# A minibinder against the protein component of ribonuclease P

The target, the ribonuclease P protein component from Bacteroidota: MTRKFTLGKDERLKSRKLIDELFDKGQKFSTGFFRVHFLFNESAESKLQFGAGVSNKNFKKAVDRNRIKRLTKEAWRLQKNELNEKLLLSGKMMNVFLIYTGKTIPEYSGVFETITKIINKLTKTIPG

The starting design, a 74-residue minibinder: SEAERNARLRASALAFMRRLHAIFGGKRFARRLAEFERMAAAGVEGERLWAEIMEFFDRWSEGEDTENDEEEEQ

Co-folded model of the target and the binder:
């Protein structure tokens, strides 16, 4: 285990233009209790930018939404390196937003396994 | 013109916020949308309106979310 498992500021999806474009024109799929938005982008700040959210329909308490976001970000942080490497090799850049849509607070292991599947699906979208 | 630029910025900011509401739903996003609509009607400068919406979304997505919804009652 020699890779860094950090999620730096340049890996966080923060640009209003990129976020607006992602939600307006991005591609979408669902896996388990996650809705995934993604879009290839030619902006040169980082190969892979990520954001996470929770569908507000199912969670009234901020503490519960914050916990779900933290579980999602942790699982992403630990698994994103393979996707980032494939983007680097392809010369592509990707913006991703994950939205938890389940009705109960998930177990971390379930989040982790689902994000593994999400990353595999995203990787298959990269040409070559 | 400056007035035309502000009108376009306010319209695009509200369109973005309406998209967020459609995606995330719930009373919190609806309440915030109504607040931003009132700010636009009050003539808040377009870049300021965008900044307020982005601050809300950034706190919700990246930062600590501190707002609880009250019960959803019909």
């Amino acid at each position: 285990m020699t890779r860094k498992f950090t999620l730096g500021k340049d890996e966080r999806l923060k640009s209003r233009k990129l976020i607006d474009e992602l939600f307006d024109k991005g591609q979408k799929f669902s896996t388990g209790f996650f809705r995934v938005h993604f879009l290839f982008n030619e902006s040169a700040e980082s190969k892979l930018q990520f954001g996470a959210g929770v569908s507000n329909k199912n969670f009234k308490k901020a503490v519960d939404r914050n916990r779900i976001k933290r579980l999602t970000k942790e699982a992403w942080r630990l698994q994103k390196n393979e996707l980032n490497e494939k983007l680097l090799l392809s010369g592509k850049m990707m913006n991703v937003f994950l939205i938890y849509t389940g009705k109960t607070i998930p177990e971390y292991s379930g989040v982790f396994e689902t994000i593994t599947k999400i990353i595999n699906k995203l990787t298959k979208t990269i040409p070559g | 013109s400056e007035a035309e630029r502000n009108a376009r910025l306010r319209a695009s900011a509200l369109a973005f916020m309406r998209r967020l509401h459609a995606i995330f739903g719930g009373k919190r996003f609806a309440r915030r949308l109504a607040e931003f609509e009132r700010m636009a009607a009050a003539g808040v400068e377009g870049e300021r309106l965008w900044a307020e919406i982005m601050e809300f979304f950034d706190r919700w997505s990246e930062g600590e979310d501190t707002e609880n919804d009250e019960e959803e009652e019909q």

The site centres on a hydrophobic patch, where target I19 and F23, on a helix, meet target F97 and I99, on a strand. Target R16, D20 and D24 add charges along that helix. Beyond the patch lies a strongly basic stretch, from target N56 and K57 through the K60 loop to the helix bearing R65, K69, R70 and K73. The binder covers the patch with helices 1 and 3 and lays its acidic tail along the basic stretch.

All structures and effects on binding here are computed rather than measured. Each variant is made from the best design so far, called the template. Residues belong to the binder unless marked as the target's.

## The helix ends and the edge of the patch

Together, A22P, S61V and E64D make predicted binding stronger. Near the end of helix 1, A22 has no lasting contact, whereas the proline's backbone hydrogen-bonds to target K57. In helix 3, valine rests on target F97 as serine does, plausibly a better match for an aromatic ring, and its backbone hydrogen bond moves from target K73 to K69. Either acid at position 64 only grazes target N66. The credit cannot be divided, and all three mutations enter the template.

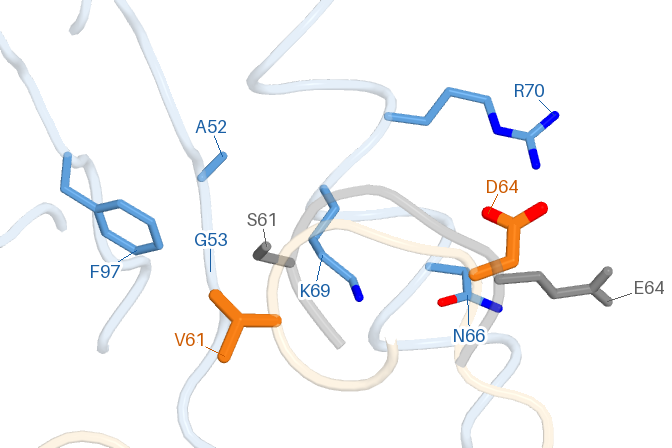
S61V and E64D near target N66, K69 and F97, with old side chains gray, new ones orange and target residues blue. Only one of the repeated predictions is pictured each time, with dashes for its possible hydrogen bonds; the description keeps to bonds found in a majority of the models.

With R28Q and D64L, the binder is predicted to underperform the template. The contacts do not explain this. In helix 2, glutamine replaces a positive charge close to target R65 with a hydrogen bond to it, which looks favorable, and leucine makes as little contact with target N66 as aspartate does. Neither mutation is kept.

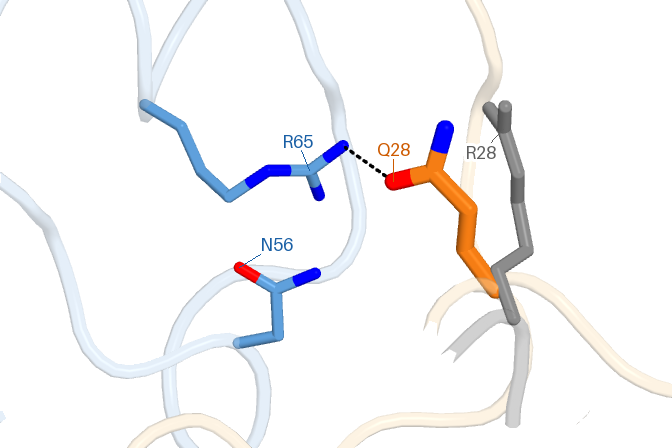
R28Q beside target N56 and R65.

Consider G26H with F57Y: predicted affinity falls below the template's. Histidine, in the loop after helix 1, settles against target N56, which glycine only brushes. But F57 in helix 3 spans target I19, F23 and F97, and of these tyrosine retains only I19. I23, F24 and W50 also lose some packing. A hydroxyl may be unwelcome in this nonpolar spot, though the histidine could share the blame.

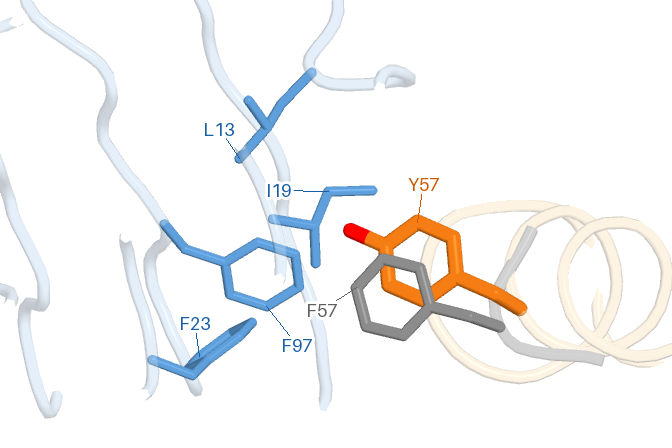
F57Y among target L13, I19, F23 and F97.

## Helix 3 and the hydrophobic centre

Carrying E62N and E70H, the modelled complex appears less stable than the template. E62, at the end of helix 3, forms a salt bridge and a backbone hydrogen bond with target K73 and also bonds to the backbone of target A52. Asparagine gives these up and leans on target R12. Since E70 hardly reaches target K60 and histidine there holds nothing, position 62 is the likelier cause.

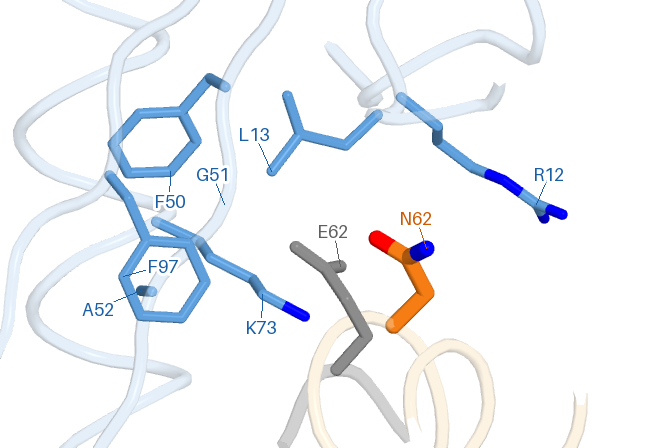
E62N with target R12, A52, K73 and F97.

L20I, F57A and E62K make predicted binding far weaker. The variant cannot be placed reliably on the target, so only the old contacts can guide us. L20 sits against target F23, and isoleucine changes its shape. Alanine removes the ring that spans the patch, while lysine puts a positive charge where glutamate pairs with target K73. Any of these could contribute.

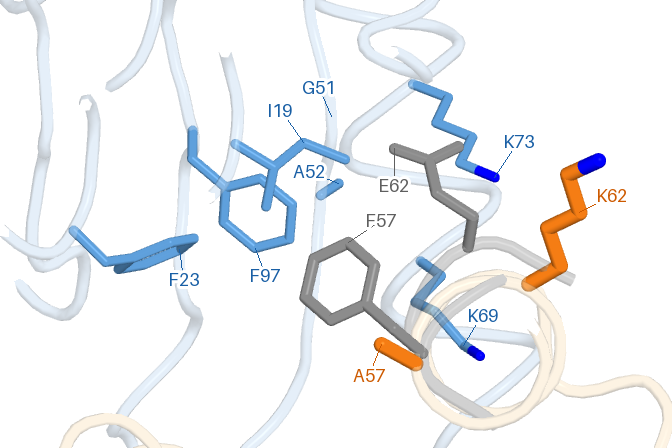
E62K and F57A, overlaid on the template's pose, near target I19, F23, K73 and F97.

Given F16S and V61H, the binder is expected to fall far short of the template. Again its position is uncertain. In the template, F16 of helix 1 covers target I19 and D20, and V61 meets target F97. Serine would strip away nonpolar surface, and histidine may be too bulky for a place that accommodates serine or valine.

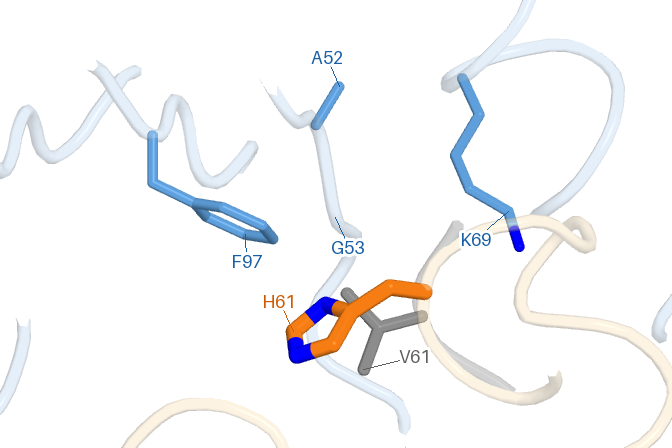
V61H, superposed on the template's pose, beside target A52, G53, K69 and F97.

Now take W60Y and E62M. Relative to the template, computed affinity is raised. In helix 3, W60 lies against target N56 and R65; tyrosine lets go of that arginine but stays on the asparagine and hydrogen-bonds to it. Methionine gives up glutamate's salt bridge and its bond to target A52, keeps the backbone bond to target K73, and reaches target F97. Position 62 therefore need not be acidic, perhaps because hydrophobic packing can replace the polar contacts. Both mutations join the template.

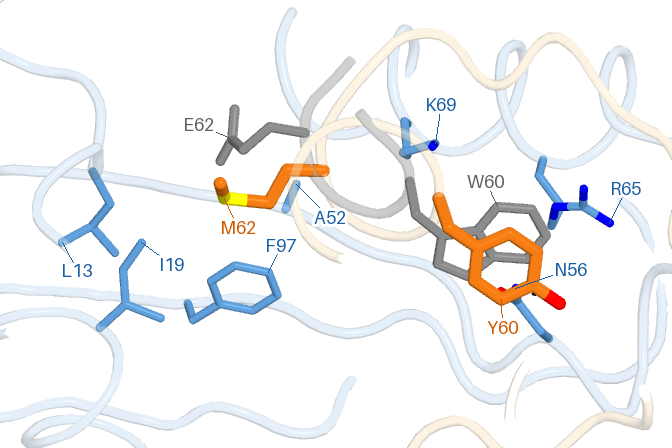
E62M and W60Y among target I19, N56, R65 and F97.

## The tail and its neighbours on the helices

With E47D, D64Y and E67L, the predicted complex looks much less stable than the template. Tyrosine gains packing on target N66, but the shorter acid at position 47, in helix 3, loses the salt bridge to target R16. L67 lacks E67's backbone hydrogen bond to target R65 and merely skims target A62. Further along, N68 and D69 lose their bonds to the target backbone, suggesting that the tail is lifting away, and F57 slips off target F23.

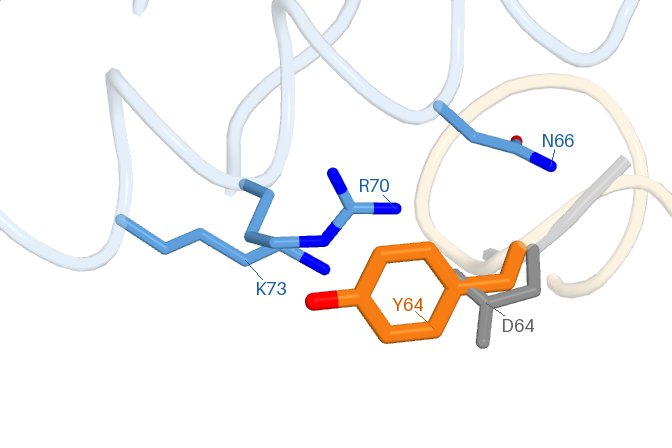
D64Y near target N66, R70 and K73.

Pairing L20V with D64Y makes predicted binding stronger. Valine keeps leucine's contact with target F23, while I23 now reaches that ring and M62 reaches target I19, possibly because the smaller side chain lets the helices settle. Tyrosine lies against target N66 and R70, which aspartate scarcely contacts; an aromatic ring suits the flat faces of amide and guanidinium groups. F24 and D65 each lose a little packing. Both mutations are carried forward, and the result suggests that the previous variant suffers mainly from E47D, E67L or both.

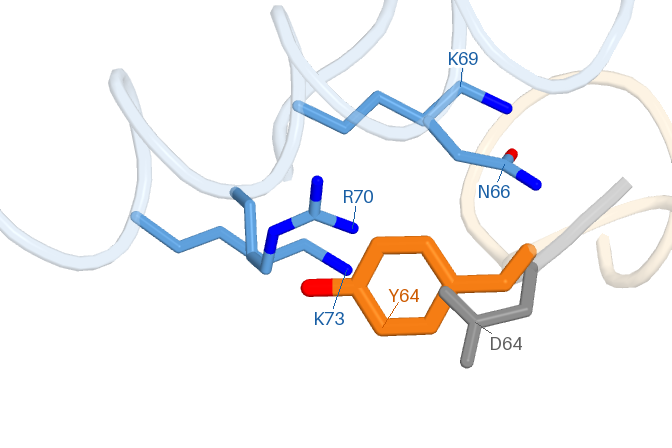
D64Y alongside target N66, K69, R70 and K73.

Assessed with P22A and N68E, the binder underperforms the template in the prediction. Returning to alanine removes the backbone bond to target K57, and helix 1 loosens: R19 and V20 leave target F23, and I23 loses its backbone bond to target S55. In the tail, N68 rests on target K61 and hydrogen-bonds to the backbone of target A62, whereas glutamate finds no steady partner. Extra negative charge is evidently no guarantee of contact, even on this basic surface.

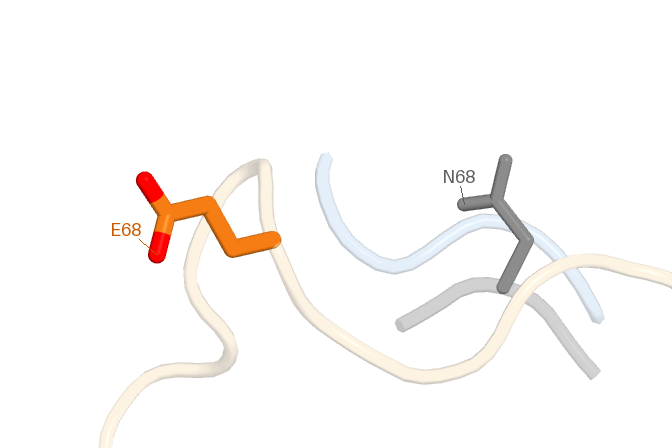
N68E, with the template laid onto the variant's pose.

## Helix 1 and the loops

Consider V20W with G63Q. Predicted affinity drops far below the template's, and no dependable binding arrangement emerges. Tryptophan is probably too large for the space V20 occupies against target F23. G63, just past helix 3, bonds through its backbone to target K69, and may do so in a conformation that glutamine adopts less easily.

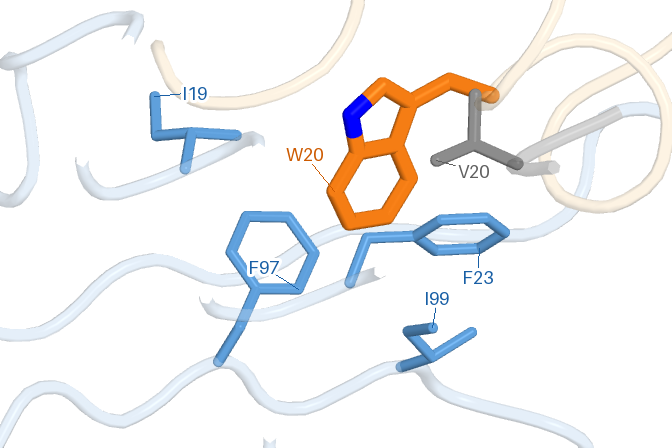
V20W among target I19, F23, F97 and I99.

Carrying V20A, R28Q and D69N, the modelled complex appears far less stable than the template. Its geometry is too uncertain to read. Alanine may be too short to reach target F23. D69 pairs backbone to backbone with target K60 and forms a salt bridge with target R65, which a neutral amide cannot preserve. R28Q should relieve repulsion from that same arginine, but any benefit is again hidden among other mutations.

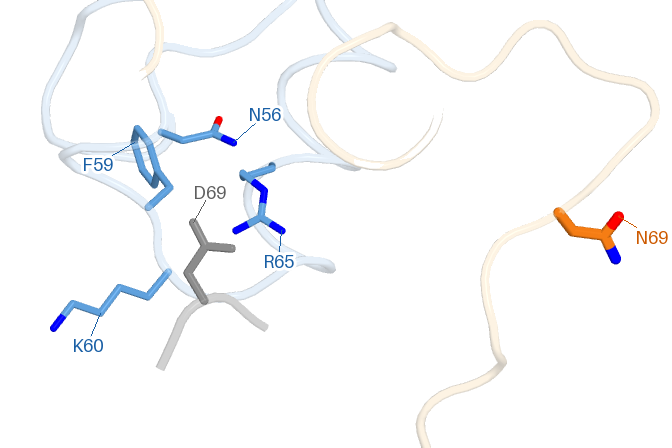
D69N, overlaid on the template's pose, near target N56, F59, K60 and R65.

I23Y, F24Y and N68D make predicted binding much weaker, with no trustworthy placement of the binder. In the template, I23 contacts target F23, R35 and I99, and F24 contacts target F23, F97 and I99. Their backbones also hydrogen-bond along target S55 to K57. Tyrosines would add bulk and hydroxyls to this close fit, while aspartate at position 68 lacks the amide that presumably donates the bond to target A62.

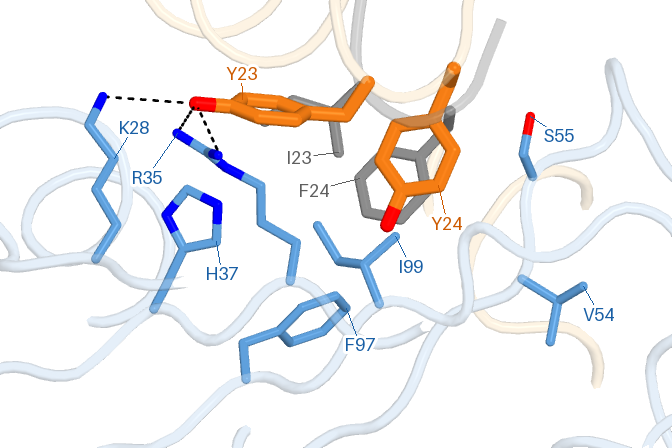
F24Y and I23Y near target R35, H37, S55, F97 and I99.

With F24L, G26E and E67D, the binder is predicted to perform far below the template. It shifts on the target. Leucine loses F24's hydrophobic packing and backbone bonds, only skirting target S55 to K57, and glutamate at position 26 finds no partner. D67 lies against target R70 instead of bonding to target R65. P22 and D65 lose their polar contacts too. Removing the F24 ring is a plausible trigger, although this variant does not isolate it.

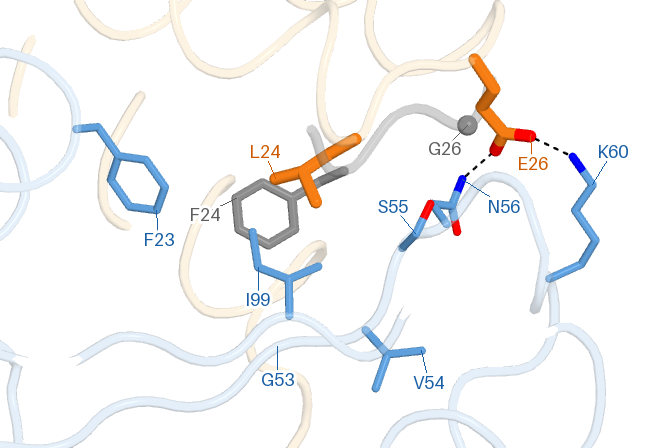
F24L and G26E with target F23, S55, N56 and I99.

Take V20W with D65W. Computed affinity is sharply lowered relative to the template, and the bound position is unresolved. D65 forms a salt bridge with target R65 and a backbone bond with target N66, and tryptophan cannot supply the charge. Both variants containing V20W fare very poorly, consistent with crowding at position 20, but each also alters a residue that holds the tail.

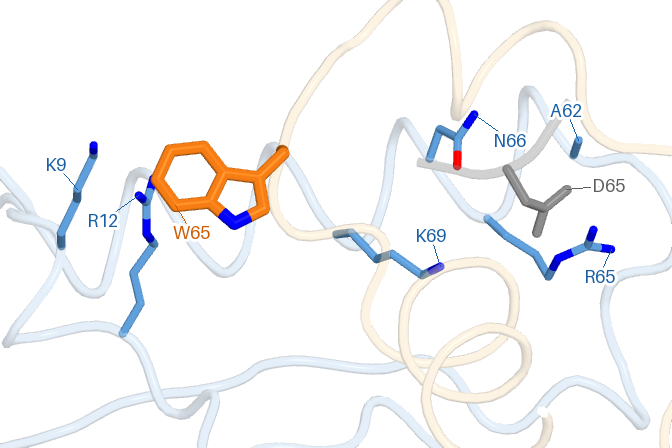
D65W, superposed on the template's pose, near target A62, R65, N66 and K69.

Bearing P22E and E47Y, the predicted complex appears far less stable than the template. Neither new residue holds a contact, so the backbone bond to target K57 and the salt bridge to target R16 disappear. I23, F24 and Y60 also lose hydrogen bonds to target S55, K57 and N56, respectively. New packing by F24 and F29 does not compensate. Together with the P22A variant, this suggests that proline shapes the end of helix 1 for backbone pairing.

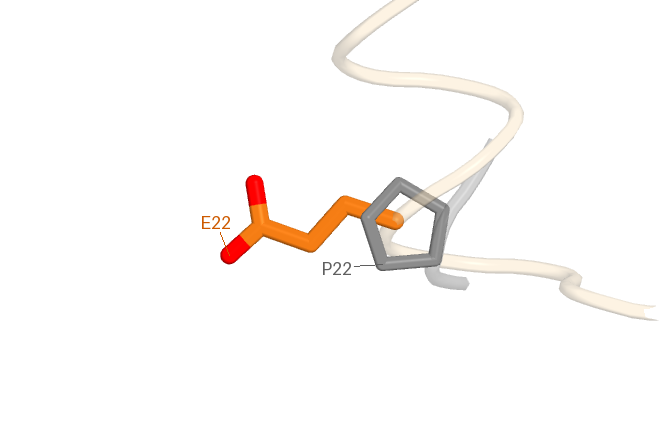
P22E, with no target residue near enough to be drawn.

## The interface as a whole

The best design carries L20V, A22P, W60Y, S61V, E62M and E64Y, the last by way of aspartate. It is predicted to bind far better than the starting design, and its interface is modelled with confidence.

Its sequence: SEAERNARLRASALAFMRRVHPIFGGKRFARRLAEFERMAAAGVEGERLWAEIMEFFDRYVMGYDTENDEEEEQ

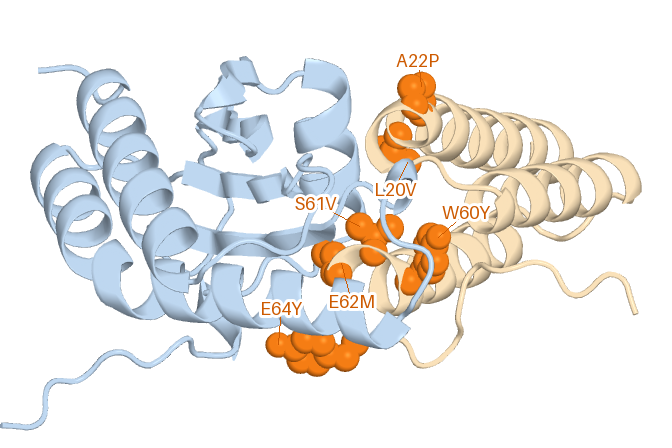
The final complex, with the target pale blue, the binder pale orange and side chains that differ from the start as orange spheres.

Because the mutations come in groups, preferences at single positions remain inferences. The predictions favor a closely fitted nonpolar face over target I19, F23, F97 and I99: phenylalanines at binder positions 16, 24 and 57, isoleucine at 23, compact valines at 20 and 61, and flexible methionine at 62. Around it, they favor P22 and Y60 for hydrogen bonding at target K57 and N56, R19 opposite target D20 and D24, and a glutamate at 47, long enough to reach target R16. Along the basic stretch, they favor G63, a tyrosine at 64 against target N66 and R70, acids at 65 and 69 for target R65, and E67 and N68 to hold the tail in place.

The predictions argue against very large or very small side chains at position 20, added hydroxyls or lost rings in the hydrophobic centre, positive charge facing target K73, and tail substitutions that sacrifice specific hydrogen bonds, even when they preserve or add negative charge.